# Refining a minibinder against a DUF1857 protein

The target is a DUF1857-domain-containing protein from Clavicipitaceae, possibly a single domain of it.

Target sequence: MPTINVAATVPINPPNTTPLTHGQVWAGLRRKIRTPRDFVPVIKNCDIISDENGLVSRRVVFEGGKTVMETCREYAPNRIHFTVDDGSEVQNVISLGQDGNLYLTYSFSWKLEGVVDGGETFQEEEAKNQNMAIAAVTKSIEAIREMVADGRIQ

The starting design is a helical minibinder of 89 residues: MTPEEIFEIMEEVAEDDSLDDMDKAIEATMRVLRRDPDVDAEDLGAAARAFARTGEGSLASLFAYSPHLSDLDAAEILLALVRKKEAEQ

This is the structural model for those sequences.
């Protein structure tokens, strides 16, 4: 089963925005682990199976019934590693750039069925997944800004 | 209905600024079903995932974290959203 690897980086504090702090973004990412439907609207339900010592096991149910089991390991204060039950992996990273600015990076390793390694379909799927990776990071920052603005994150 | 025709409906609905992203997804799916009640679920899902991959907001916000979902999974999400909306009436 081929693996598609994509990563996306977005500045956390572009010009003309109220700055988010590292701690606020970290709190937002921890919220995404435990209440993912605030970030991904098509998630119907998320059950936290265990949450101890920075390791979270969760059961995610999408609208339509699709169920995914995930393990989320927190490397406080700046990284989360998700392992999906299909063997896919995701990392969320808060980083400090040389310019002094904060950046959010998502790195994905997707196990995709029906995709032939090295074929035209594989290259098309990589390109398509790159756009979705950018959207995922961008939407996460937007959600966190909303949560800070309305007091859900201090 | 062809995947291209489905994609065009999604583009048209995405231009409607009176709808939020969830309602855009629901409206687009309802238009597809009205024109072709027998639309192939995998074609619906493929078009939805293809549109989400443009990075435009209506479906990108719904599917951005779940590219591991199949075309059929995406279709089942959209159909479930439509059924849920209809039950609220």
């Amino acid at each position: 089963m081929p693996t598609i690897n994509v990563a996306a980086t977005v500045p956390i504090n572009p010009p003309n925005t109220t700055p988010l702090t590292h701690g606020q973004v970290w709190a937002g990412l921890r919220r995404k682990i435990r209440t993912p439907r605030d970030f991904v609207p098509v998630i119907k339900n998320c059950d936290i199976i265990s949450d101890e010592n920075g390791l979270v096991s969760r059961r995610v149910v999408f609208e339509g019934g699709k169920t995914v089991m995930e393990t989320c390991r927190e490397y406080a204060p700046n990284r989360i590693h998700f392992t999906v039950d299909d063997g896919s992996e995701v990392q969320n990273v808060i980083s400090l750039g040389q310019d002094g600015n904060l950046y959010l990076t998502y790195s994905f390793s997707w196990k995709l069925e029906g995709v032939v390694d090295g074929g035209e379909t594989f290259q098309e799927e990589e390109a398509k997944n790159q756009n979705m990776a950018i959207a995922a990071v961008t939407k996460s920052i937007e959600a966190i800004r909303e949560m800070v603005a309305d007091g859900r994150i201090q | 209905m062809t995947p291209e025709e489905i994609f065009e409906i999604m583009e048209e609905v995405a231009e409607d600024d009176s709808l939020d992203d969830m309602d855009k997804a629901i409206e687009a799916t309802m238009r597809v079903l009205r024109r072709d009640p027998d639309v192939d679920a995998e074609d619906l899902g493929a078009a939805a995932r293809a549109f989400a991959r443009t990075g435009e907001g209506s479906l990108a916000s719904l599917f951005a974290y779940s590219p591991h979902l199949s075309d059929l999974d995406a279709a089942e999400i959209l159909l479930a959203l439509v059924r849920k909306k209809e039950a609220e009436q």

Nothing here comes from an assay: every structure and every effect on binding is a model's prediction.

The binder's loop after helix 4 lies across the target's Val40, Phe62, Trp110 and Ala136. Helix 5 meets the target's Glu63 and Lys66, while helix 3 faces the target helix bearing Lys128 and Met132. Each candidate mutates the working design, the best binder so far.

## The central loop

Problem. The binder's Tyr65 rests on the target's Val40 and Ala136 and hydrogen-bonds to Ser140 and the Ala136 backbone. What does Y65F do?

Solution. Predicted affinity holds steady. Phenylalanine keeps the packing but loses the hydrogen bonds, suggesting that the hydroxyl contributes little overall.

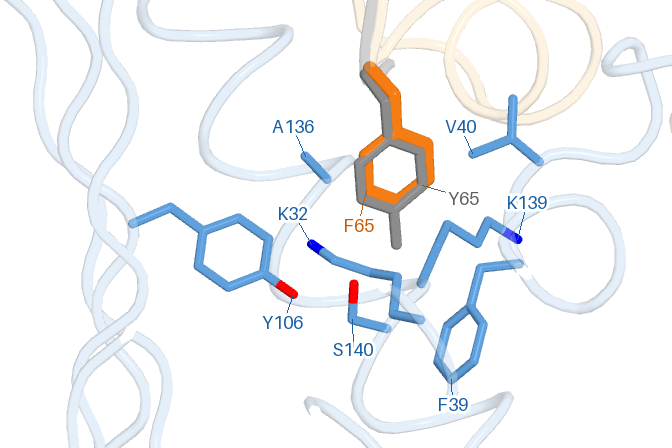
Y65F near the target's Val40, Ala136 and Ser140, with the old side chain gray, the new one orange and target residues blue. Throughout, dashed lines are the polar contacts of just the one model drawn; the discussion ignores those that don't recur across predictions.

Problem. Y65D replaces the same ring and hydroxyl with a short acid. How does it compare?

Solution. It scores above the start and becomes the working design. Asp65 still touches Val40 and Ala136 and forms a salt bridge with the target's Lys32. Since phenylalanine brings no gain, the charge pairing is the likely benefit.

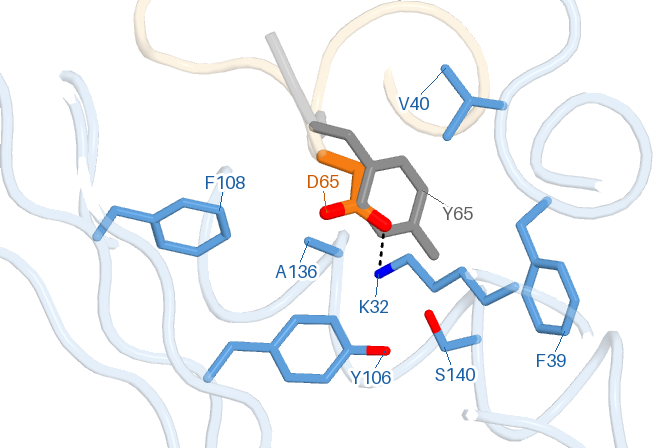
Y65D with the target's Lys32, Val40 and Ala136.

## Helix 5 and the neighboring loop

Problem. The binder's Asp73 lies against the target's Lys66 in a salt bridge. What follows from lengthening it with D73E?

Solution. The mutation is predicted to be tolerated, without gain, so Asp73 stays. Glutamate makes the same bridge, and the flexible lysine probably accommodates either length.

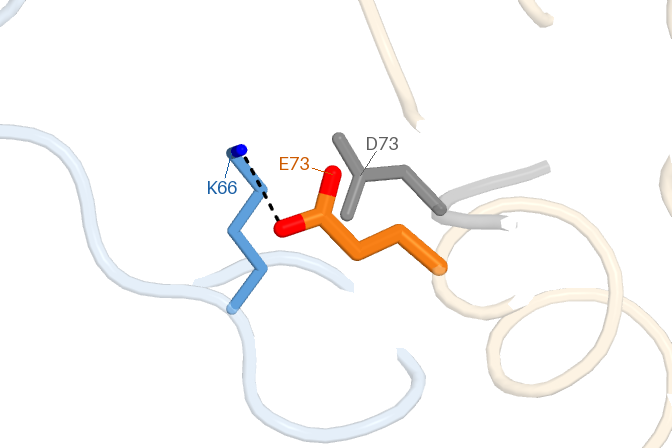
D73E beside the target's Lys66.

Problem. The binder's Leu81 leans on the target's Glu63. What is the effect of L81A?

Solution. Predicted affinity falls. Alanine makes no steady target contact, presumably being too short to reach the nonpolar stem of the glutamate.

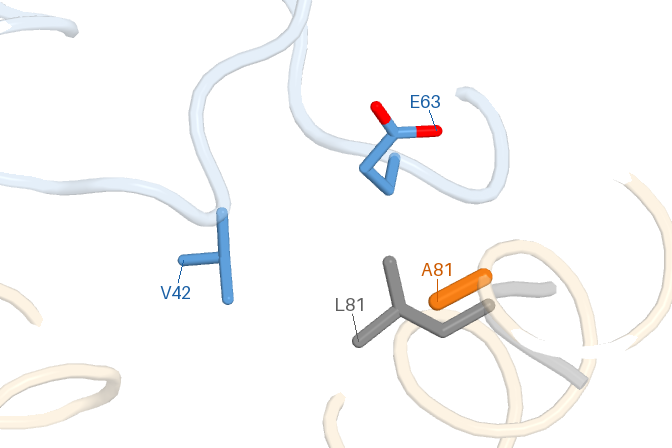
L81A with the target's Val42 and Glu63.

Problem. The binder's Ser66 touches the target's Phe62. How does S66V fare?

Solution. It scores level with the working design and is set aside. Valine also meets Phe62, as the binder's Pro67 now does, but Leu69 loses that contact, so the changes may cancel.

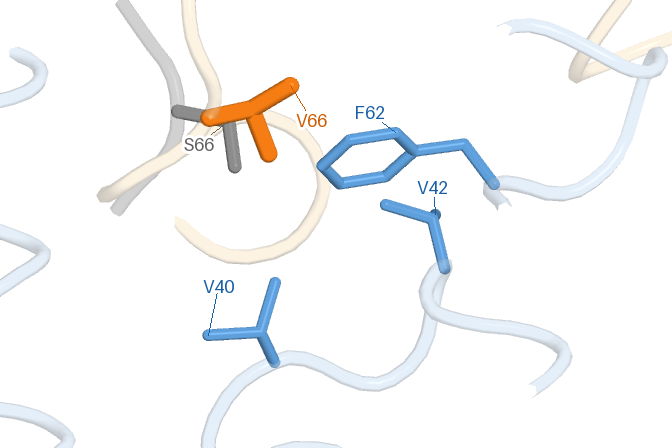
S66V near the target's Val40, Val42 and Phe62.

## Helix 3 and the central loop

Problem. The binder's Arg53 now contacts the target's Met132 and the like-charged Lys128, while its backbone hydrogen-bonds to Asn131. What happens with R53G?

Solution. This is predicted to be advantageous and joins Y65D in the working design. Glycine keeps the backbone bond and gives up the side-chain contacts. Relief of repulsion or crowding may help, though the binder's Arg49 now approaches Lys128, leaving the explanation uncertain.

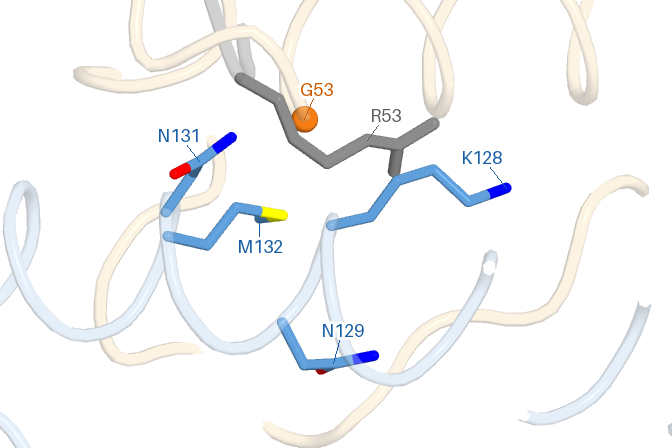
R53G with the target's Lys128, Asn131 and Met132.

Problem. The binder's His68 sits against the target's Trp110 and Leu112. Does H68K change anything?

Solution. Predicted affinity is about the same, and histidine stays. Lysine keeps both contacts and adds a salt bridge to the target's Glu125. The cost of desolvating and ordering a long side chain may offset that pairing.

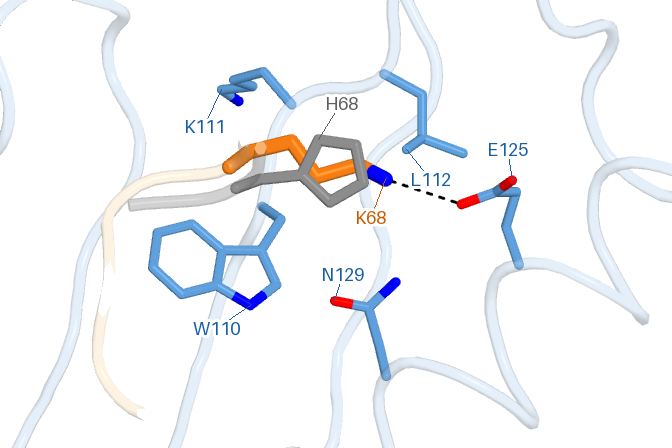
H68K near the target's Trp110, Leu112 and Glu125.

Problem. The binder's Ala64 nestles against the target's Ala135 and Ala136. What does A64R bring?

Solution. The candidate scores below the working design. Arginine touches the target's Phe39, Ala136 and Lys139 and hydrogen-bonds to the Phe39 backbone, but the binder's Asp65 and Pro67 lose packing. Its bulk probably displaces the loop, and its charge may sit poorly beside Lys139.

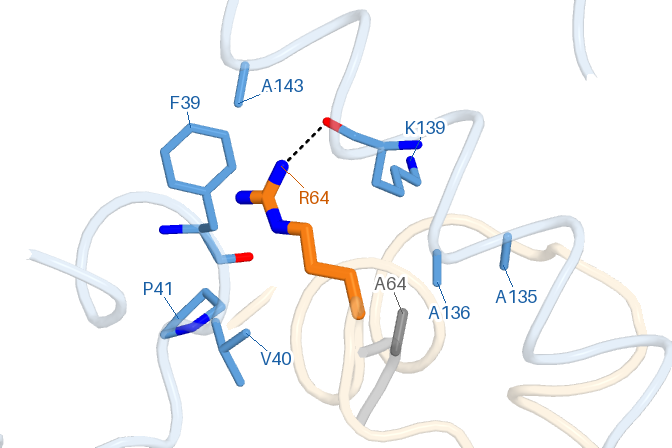
A64R among the target's Phe39, Ala135, Ala136 and Lys139.

## Along helix 5

Problem. The binder's Leu81 still covers the target's Glu63. What about L81V?

Solution. It is predicted to be tolerated, though leucine is retained. Unlike alanine, valine still reaches Glu63, so a branched nonpolar side chain seems sufficient.

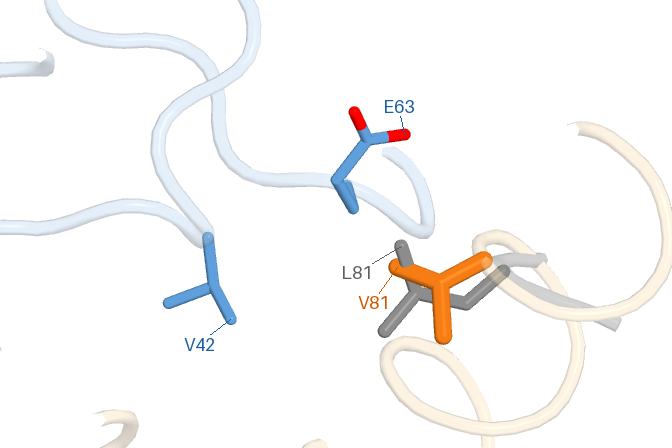
L81V with the target's Val42 and Glu63.

Problem. D73L makes the binder's Asp73, salt-bridged to the target's Lys66, nonpolar. What results?

Solution. The mutation is predicted to be damaging. Leucine touches Lys66 without a salt bridge, and the binder's Leu69 loses contact with that lysine. A greasy group probably makes a poor neighbor for the charged amine.

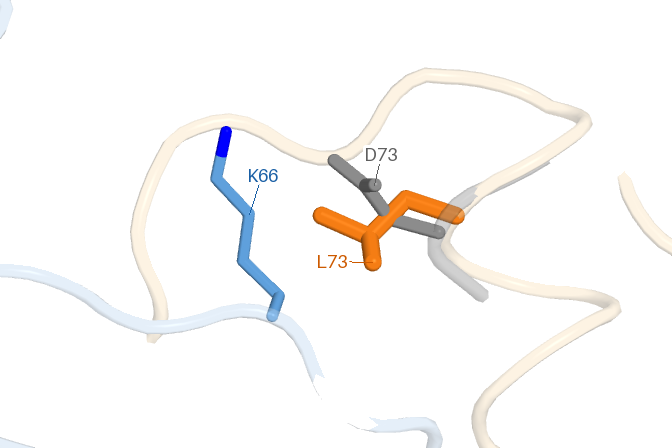
D73L beside the target's Lys66.

## Helices 3 and 4 and the loops

Problem. The binder's Gly53 bonds through its backbone to the target's Asn131, and Ala60 grazes the target's Ala135. How does G53E/A60I score?

Solution. Predicted affinity drops, and the pair is discarded. Glu53 keeps the bond and lies against the target's Ala127 and Lys128 without a salt bridge, while Ile60 only brushes Met132 and Ala135. Added bulk may be unwelcome here, but either mutation could be responsible.

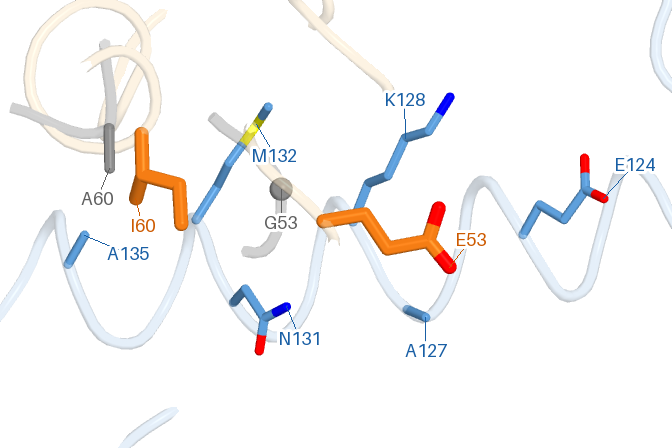
G53E/A60I with the target's Ala127, Lys128, Asn131, Met132 and Ala135.

Problem. The binder's Asp20 has no steady target contact, and Ser66 touches the target's Phe62. What does D20S/S66V do?

Solution. The pair scores above the working design, and both are carried forward. Ser20 makes no steady contact either, Val66 rests on Phe62, and the binder's Pro67 regains the target's Trp110 as His68 loses it. These shifts do not clearly explain the gain. S66V alone was neutral before R53G, and D20S is untested alone, so neither can take the credit.

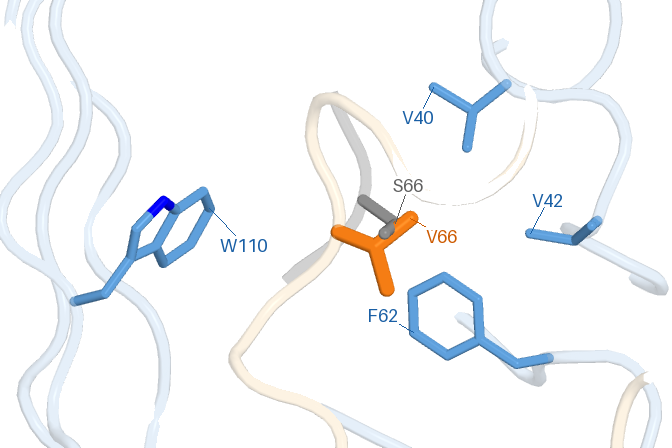
S66V near the target's Val40, Val42, Phe62 and Trp110.

## The loop and its flanking helices

Problem. The binder's His68 now touches the target's Leu112 and makes a backbone hydrogen bond with the target's Lys66, while Asp71 has no steady contact. How does H68F/D71H compare?

Solution. It scores about the same and is not adopted. Phe68 settles against the target's Phe62, Val84, Ser88 and Trp110, and His71 finds no partner. The new packing may merely replace the lost histidine contacts.

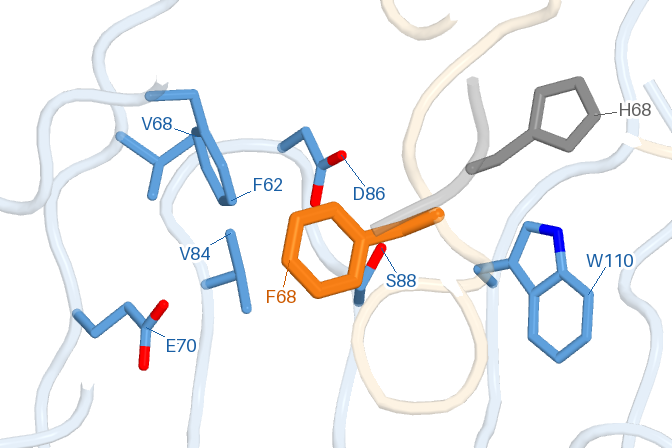
H68F among the target's Phe62, Val84, Ser88 and Trp110.

Problem. The binder's Lys85, on helix 5, makes no lasting contact with the target. What does K85Y do?

Solution. Predicted affinity barely moves, and lysine stays. Tyrosine also lies clear of the target, which likely explains the indifference.

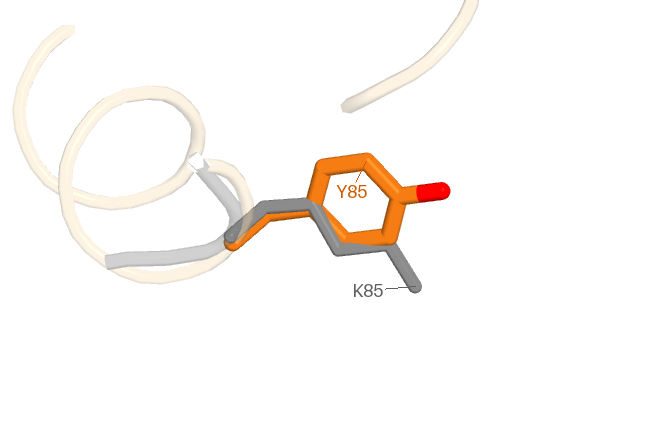
K85Y, with no target residue close enough to draw.

Problem. The binder's Phe63 skims the target's Met132, and Asp73 pairs with the target's Lys66. What comes of F63Y/D73Q?

Solution. The pair is predicted to be tolerated, leaving the working design unchanged. Tyr63 likewise skims Met132, and Gln73 hardly reaches Lys66. Set beside D73L, this suggests that polarity may matter more than the bridge itself, though F63Y could mask a loss.

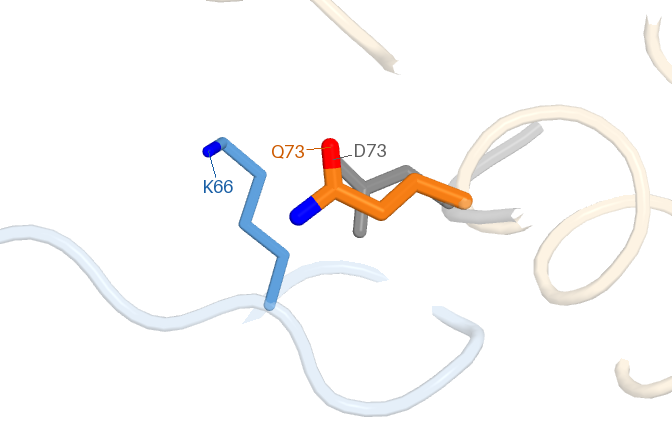
D73Q beside the target's Lys66.

## The whole interface

The best design carries D20S/R53G/Y65D/S66V and scores far above the start, with a confidently predicted interface.

Final sequence: MTPEEIFEIMEEVAEDDSLSDMDKAIEATMRVLRRDPDVDAEDLGAAARAFAGTGEGSLASLFADVPHLSDLDAAEILLALVRKKEAEQ

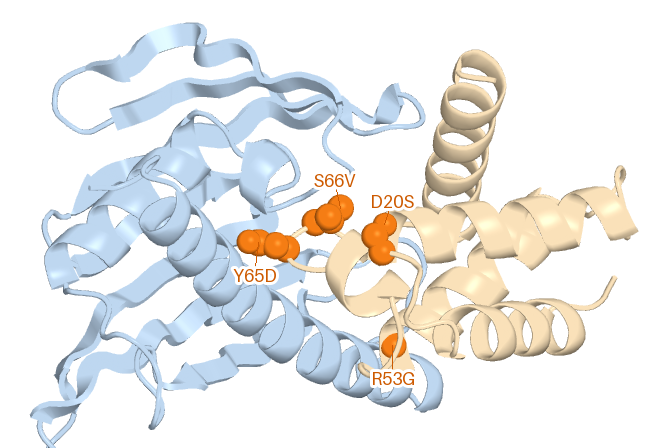
The final complex, with the target pale blue, the binder pale orange and side chains that differ from the start as orange spheres.

The predictions favor a compact binder loop: a small residue at 64 against the target's Ala135 and Ala136, aspartate at 65 for Lys32, and Val66 and Pro67 over Phe62, with the proline also reaching Trp110. Binder position 68 accepts varied side chains, while glycine does best among those tried at 53.

On helix 5, they favor a polar or acidic residue at 73 facing the target's Lys66, and leucine or valine at 81 against Glu63. The binder's Ile77, Ala80 and Lys84 also meet Glu63, and its Asp21 and Arg49 pair with Lys139 and Glu125, though none of these was varied.

The predictions argue against arginine at binder positions 53 and 64, leucine at 73, alanine at 81, and the combination of Glu53 with Ile60.